Scientist: How does a binder grip a helical surface where leucine, valine and aromatic rings lie among charged side chains? It has to cover greasy patches without stranding charges away from water. The target is a phosphoenolpyruvate--glycerone phosphotransferase from Eubacteriales: MKKIDIEEMRSLVLAIADRIIASKPLLTEVDSKIGDGDHGIGMETGFLAVQRALDGTSFSTINQLFRQTGMAMLNSMGGASGIIFSSIFLGGIKGMSDVTEITCADFADMMKRSLEAIQKRGNAKLGDKTMVDAFAPACAAMTGYAGEDFAELFARAAEAAYQGVENTKMYVAKFGRAKSLMDRAIGFQDAGATSVWIIWQAAADWARERGTKK

The starting binder is a nanobody, numbered sequentially rather than by an antibody scheme: EVQLLESGGGEVQPGGSLRLSCAASGFTFSRYSMSWYRQAPGKQREWVSTIFPFGIAIYAESVKGRFTISRDNAKNTLYLQMSSLRAEDTAVYYCAKAKSPPATSNEEDYDYWGQGTLVTVKP

In silico complex, binder last:
Amino acid sequence: MKKIDIEEMRSLVLAIADRIIASKPLLTEVDSKIGDGDHGIGMETGFLAVQRALDGTSFSTINQLFRQTGMAMLNSMGGASGIIFSSIFLGGIKGMSDVTEITCADFADMMKRSLEAIQKRGNAKLGDKTMVDAFAPACAAMTGYAGEDFAELFARAAEAAYQGVENTKMYVAKFGRAKSLMDRAIGFQDAGATSVWIIWQAAADWARERGTKK
Amino acid sequence: EVQLLESGGGEVQPGGSLRLSCAASGFTFSRYSMSWYRQAPGKQREWVSTIFPFGIAIYAESVKGRFTISRDNAKNTLYLQMSSLRAEDTAVYYCAKAKSPPATSNEEDYDYWGQGTLVTVKP
């Protein structure tokens, strides 16, 4: 798969939504160790809204699809998670001319813009025990990919995100409820970073299944 | 070729314990969710527990606090430690490999299954 058009992008975003919703038990368990235990329900709420917003809706551009997705999350999710995760979609299209299809290089550029938007809003840096700890490595892996195969692009993003989640086990949290745990957060992974890994793993699986079917 | 082989089933008195094992091969074991399912005679197969990548575990409500799922990635082996066993735990127990890493309690998420091992808890 060398390009993603509007309907393929809809299918991809809906596959991500399905996987996040299905992963609520994982996300709740992860978040219960060092957080409020509500990250899974928040992500479920946001991606259920995405499913409703994209189902049966016609789009003329990839830009419109991303905007609808990001707004659905922003309007349905509360707190910092809503702002940060919606920025994946809203930030990715910032300043982007309207397009009806994207390449691997286009997608990597979109995700780089998403990361910039996330860091501007949240002020989080690598090592602060947030979703950035998985999202930033994934963006770097996608930017570093010179090929044309979305299955490989997403596989690289998923592997980098996976390692990012592992790395959060060693971090002291700088934000959220986990901040009050200090060193006691060591040994436990970040729930937001875990959601980022799920996103890229779902994208990798989606692209692989389409690639093997031709 | 993916292969899953369960062992450790048997007969036990109520309140007893058993440890099930599932030897896995043919895939990168540490990267995939693994689950235990069980099927009692005349019933649908039901989800028991999942262990995700990173070692995170979740359980069906009926087994929480009594069963512990674990994995040894160096030995490519999945475990289910069962304690405080009850008659309703009598079933054939299956290990299952997820199609993709964050699989859940949905049977559709699993593409490879073991042959099963029988656990009988006497009345």

Colleague: Every structure and binding outcome here is computed, and none is measured. Each trial is compared with the parent, the best design so far.

Scientist: In the binder's CDR3, P101 touches target W197 and Q201, and P102 touches target R19 and W197. Would P101->D/P102->D outcompete the parent?

Colleague: No, it is predicted to lose badly, and no reliable pose emerges. Two carboxylates beside a tryptophan may be costly to bury, and removing both prolines may loosen the loop.

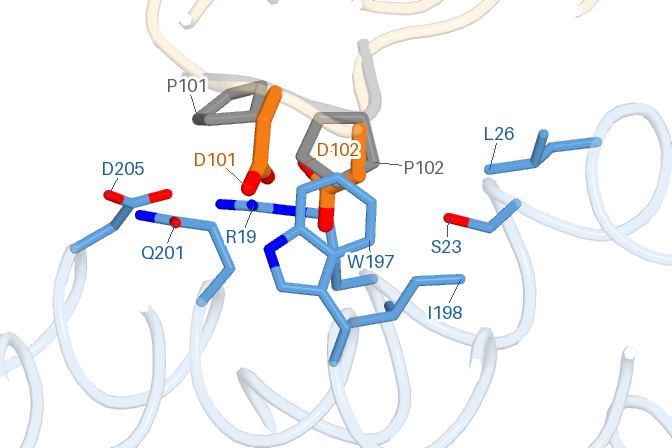
P101->D/P102->D is laid onto the parent's pose near target R19, W197 and Q201, with old side chains gray, new ones orange and target residues blue. In every panel, a dashed line is a polar contact in that particular model; the text counts only contacts that most of the models share.

Scientist: In CDR2, F54 lies against target Y162, V165, E166, Q189 and W197. Does F54->M make a better or worse binder?

Colleague: A worse one, by prediction. Methionine gains a backbone hydrogen bond to target K169 but loses E166 and Q189, and binder I56 also loses target Q189. The thinner packing may explain it.

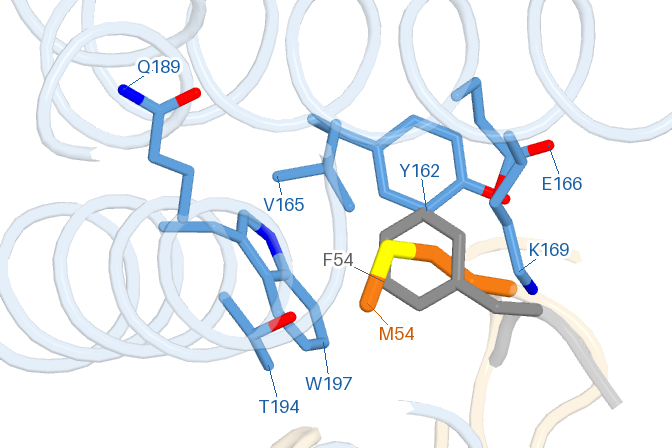
F54->M is shown with target Y162, V165, K169 and W197.

Scientist: Nearby, binder F52 rests on target L26. Is F52->Y/F54->M better than the parent?

Colleague: Yes, it is predicted to bind better and becomes the parent. Y52 still meets L26, while M54 keeps all of phenylalanine's partners and adds the backbone bond to target K169. In CDR3, P102 trades target R19 for Q201, and P101 leaves target W197. Since methionine alone loses, tyrosine makes the difference here, perhaps by changing how the loop sits.

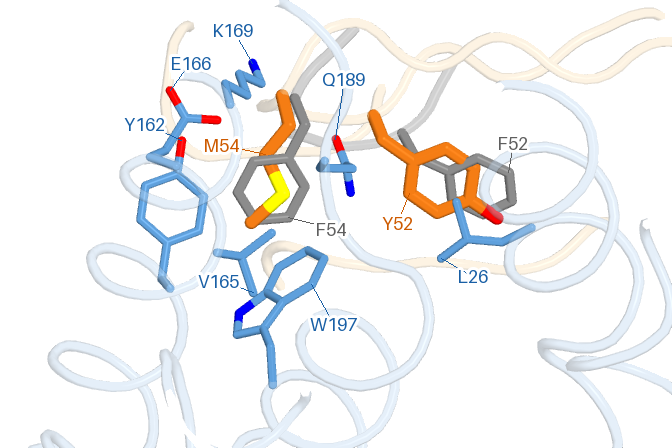
F52->Y/F54->M is shown with target L26, Y162, K169 and W197.

Scientist: S100 in CDR3 hydrogen-bonds to target D205. Would S100->W raise or lower binding?

Colleague: It is expected to lower it. Tryptophan lies against target R19, D205 and E209, but the hydrogen bond goes, and binder P102 loses target I198. A bulky ring among charges is probably a poor trade.

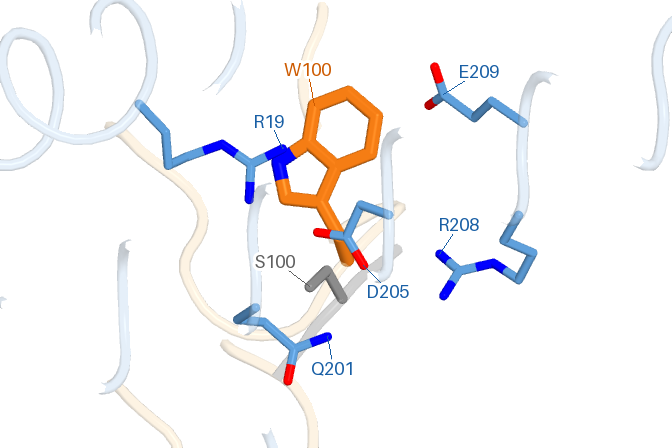
S100->W is shown with target R19, D205 and E209.

Scientist: Binder M54 sits by target Y162, E166 and W197, while binder I56 touches target L26, E29, V30 and Q189. Could M54->D/I56->L cost some grip?

Colleague: Yes, the predicted grip loosens greatly, with no dependable pose. Aspartate near E166 is a plausible culprit, though this trial cannot separate the substitutions.

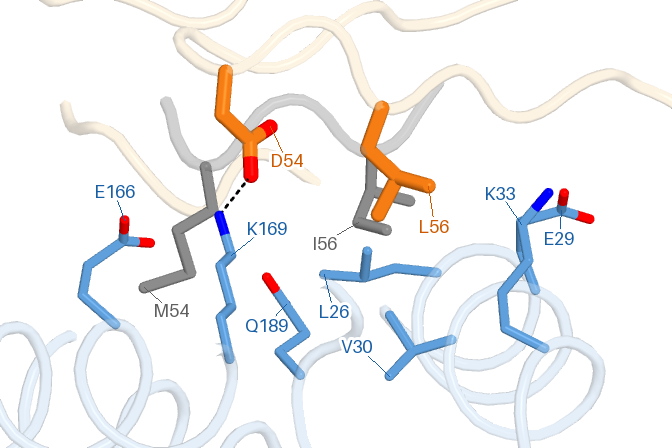
M54->D/I56->L is shown with target L26, V30, E166 and Q189.

Scientist: I58 in CDR2 contacts target P25 and E29. Would I58->L outcompete the parent?

Colleague: Yes, it is predicted to, and it is carried forward. Leucine touches the same residues, so the contacts don't explain the gain. Moving the branch outward may simply fit better.

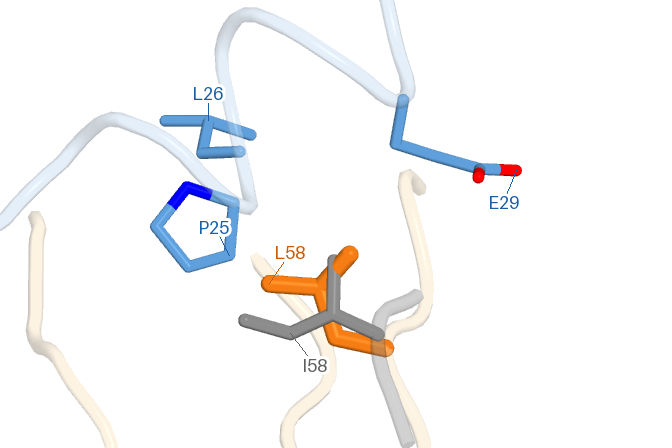
I58->L is shown with target P25, L26 and E29.

Scientist: Binder I56 still meets target L26, E29, V30 and Q189, and binder P102 meets target W197, I198 and Q201. Is I56->T/P102->L better or worse?

Colleague: Far better in the predictions, making it the new parent. T56 keeps its packing on L26, E29 and V30 and hydrogen-bonds to Q189. L102 keeps proline's partners and adds both packing and a backbone hydrogen bond with target R19, which also gains a salt bridge from binder D109. Binder P53 loses target W197, and binder M54 loses target V165.

Threonine plausibly suits a partly polar spot by offering both a methyl and a hydroxyl, while leucine has more reach and a freer backbone than proline. Neither can take the credit alone.

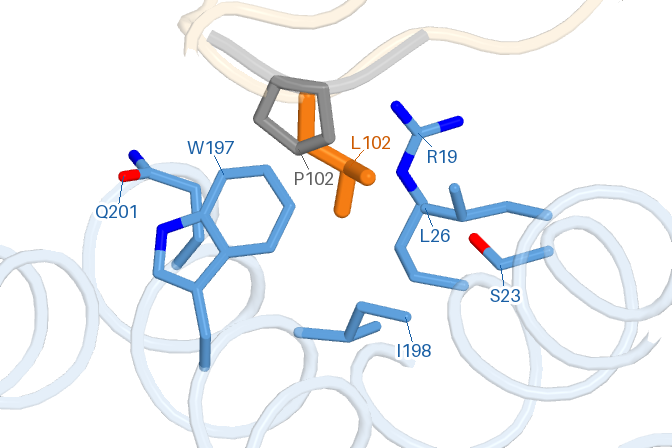
P102->L is shown with target R19, W197, I198 and Q201.

Scientist: Binder Y52 touches target L26, and binder M54 now touches target Y162 and W197, with its backbone bond to K169. Would Y52->F/M54->F raise or lower binding?

Colleague: Lower it, according to the prediction. F52 keeps L26 and F54 adds target V165, E166 and Q189, yet binder L102 loses target Q201 and binder D109 loses its salt bridge. Wider contact in one loop may come at another's expense.

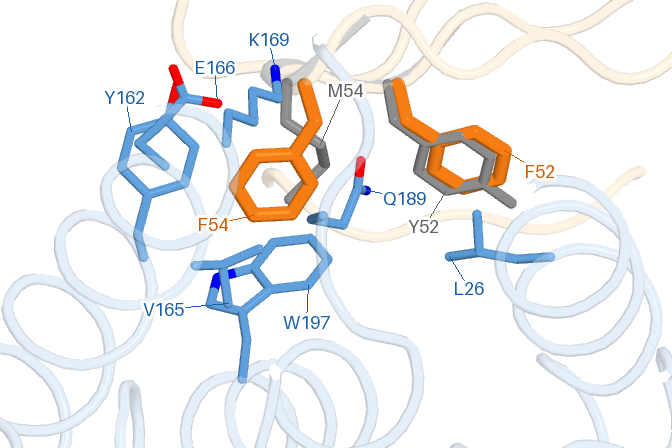
Y52->F/M54->F is shown with target L26, Y162, E166 and W197.

Scientist: Could M54->D alone, replacing the methionine on target Y162 and W197, cost some grip?

Colleague: Yes, the modelled grip loosens sharply. Aspartate hydrogen-bonds to target Q189 but gives up the aromatic packing and sits near the negative E166. Binder L102 and D109 also lose target R19. Repulsion and lost packing probably both contribute.

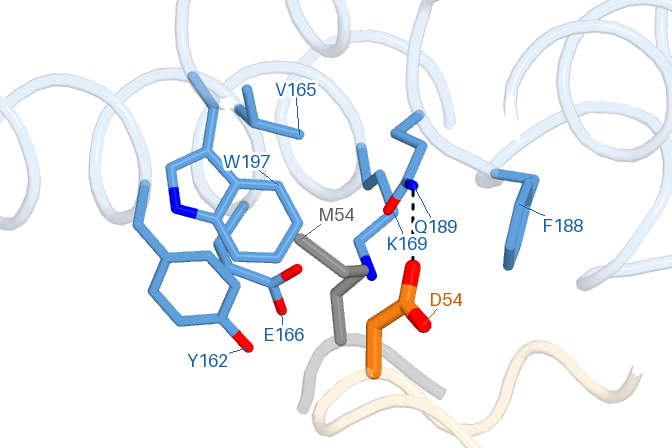
M54->D is shown with target Y162, E166, Q189 and W197.

Scientist: D109 in CDR3 forms a salt bridge with target R19. Would D109->E outcompete the parent?

Colleague: Probably not; they are predicted to be evenly matched, so D109 stays. Glutamate keeps the bridge, suggesting that either length of acid can reach.

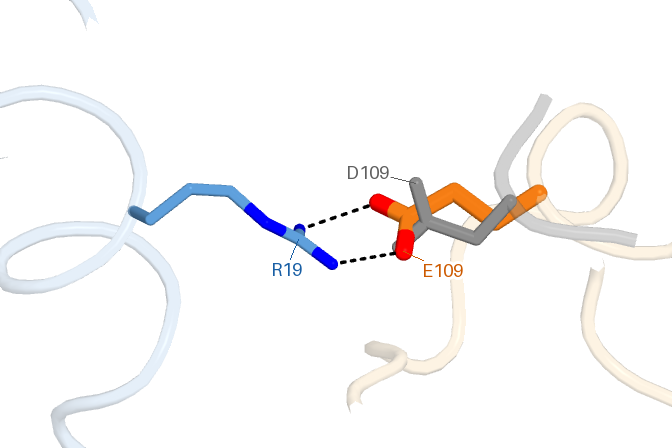
D109->E is shown with target R19.

Scientist: Binder M54 lies on target Y162 and W197, and T104 in CDR3 lies on target A22. Is M54->F/T104->S better or worse?

Colleague: Worse, as computed. Phenylalanine again spreads onto target V165, E166 and Q189, and again binder D109 loses its bridge. Serine, lacking threonine's methyl, only grazes A22. Either substitution could be responsible.

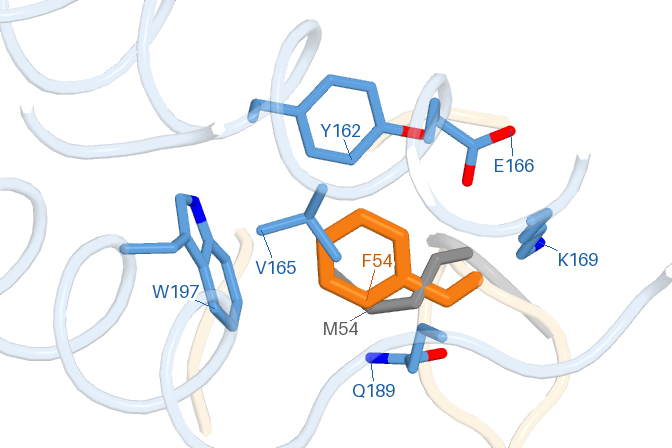
M54->F is shown with target Y162, V165, E166 and W197.

Scientist: In CDR2, Y52 covers target L26, and A57 just brushes target E29. Is Y52->D/A57->N better than the parent?

Colleague: No, it is predicted to be a much poorer binder. N57 still only skims E29, while D52 hardly reaches L26. Binder T56 also loses target L26 and its bond to Q189. Putting a short acid beside leucine seems the likelier cause, though it isn't isolated.

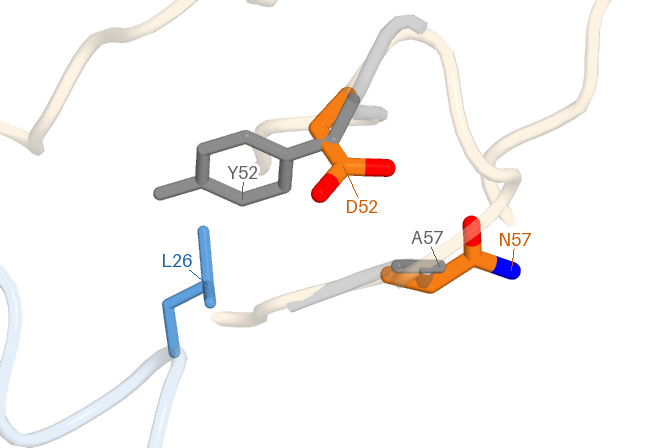
Y52->D/A57->N is shown with target L26.

Scientist: Would M54->N, at that contact with target Y162 and W197, raise or lower binding?

Colleague: Expected binding drops. Asparagine makes a backbone hydrogen bond to Y162, hydrogen-bonds to target E166 and Q189, and leans on E166, but the aromatic packing goes. Binder P53 loses Y162, and binder T56 loses target L26. Polar bonds apparently don't repay the lost nonpolar contact. The loss is milder than with aspartate, consistent with an extra penalty for charge.

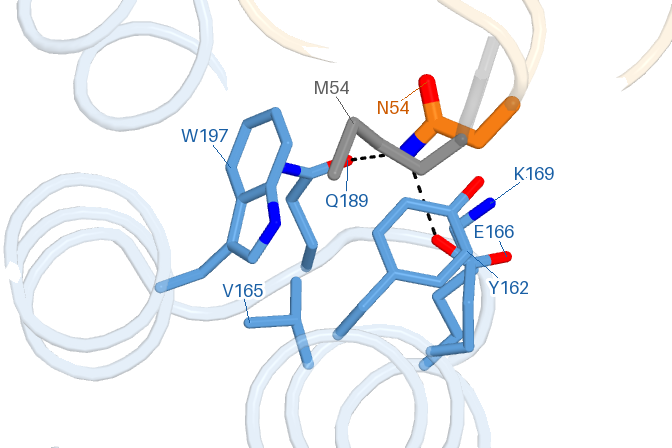
M54->N is shown with target Y162, E166 and Q189.

Scientist: Could Y52->I, replacing the ring against target L26, cost some grip?

Colleague: Yes, the predicted grip weakens. Isoleucine still touches L26 and binder M54 regains target V165, but binder D109 loses its bridge. The local contacts don't explain it; tyrosine's shape or hydroxyl may help position the binder.

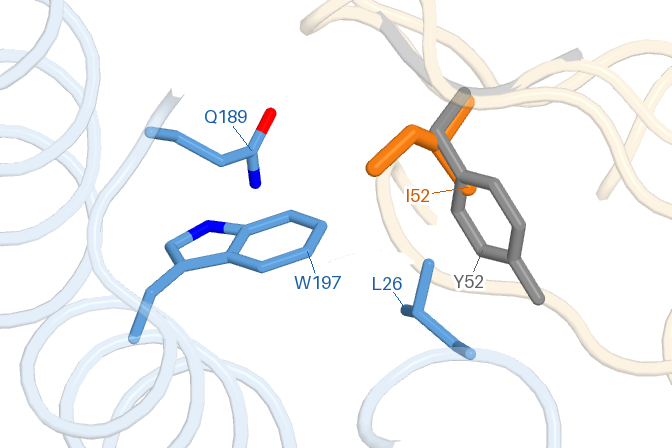
Y52->I is shown with target L26, Q189 and W197.

Scientist: Binder L58 touches target P25, L26 and E29, and binder S100 hydrogen-bonds to target D205. Would L58->H/S100->F outcompete the parent?

Colleague: No, it is predicted to lose heavily, without a trustworthy pose. Histidine may suit the largely nonpolar patch poorly, and phenylalanine has no hydroxyl for D205, but both reasons are inferences.

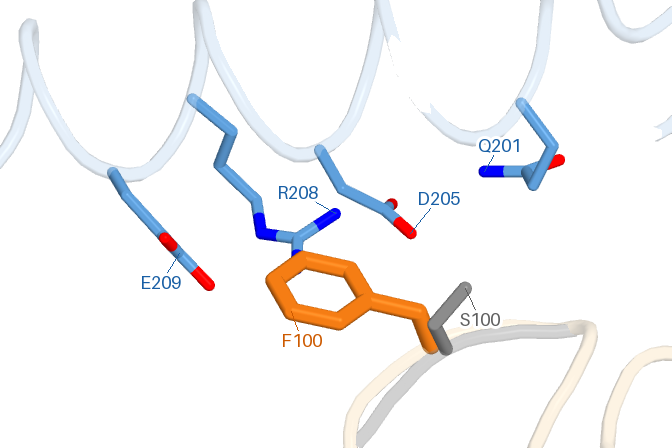
S100->F is laid onto the parent's pose near target Q201, D205, R208 and E209.

Scientist: Which design is best overall?

Colleague: The one carrying F52->Y/F54->M/I56->T/I58->L/P102->L, which has a confidently modelled interface and is predicted to bind far better than the start: EVQLLESGGGEVQPGGSLRLSCAASGFTFSRYSMSWYRQAPGKQREWVSTIYPMGTALYAESVKGRFTISRDNAKNTLYLQMSSLRAEDTAVYYCAKAKSPLATSNEEDYDYWGQGTLVTVKP

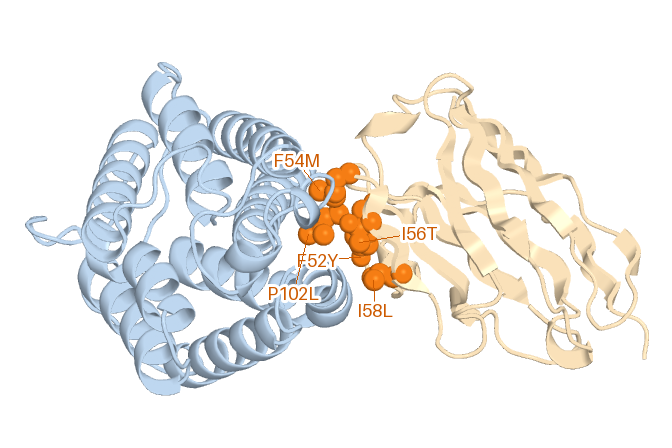
The whole final complex shows the target in pale blue, the binder in pale orange and the changed side chains as orange spheres.

Scientist: What does this target want from a binder?

Colleague: The predictions favor nonpolar packing bordered by matched polar groups. In CDR2, that means Y52, T56 and L58 around target L26, with the threonine also bonding to target Q189. Binder position 54 needs a nonpolar side chain on target Y162 and W197. Methionine does well there alongside binder Y52, though it loses to phenylalanine in the starting design.

In CDR3, they favor L102 against target R19, W197, I198 and Q201, a small hydrogen-bonding residue at 100 facing target D205, and either acid at 109 for R19. Binder R31 keeps a salt bridge to target E159, though no trial tests it.

They disfavor an acid or asparagine at binder position 54, losing the ring at 52, paired acids at 101 and 102, and bulky aromatics at 100. Extra contacts at one position are no guarantee of gain when others are lost elsewhere.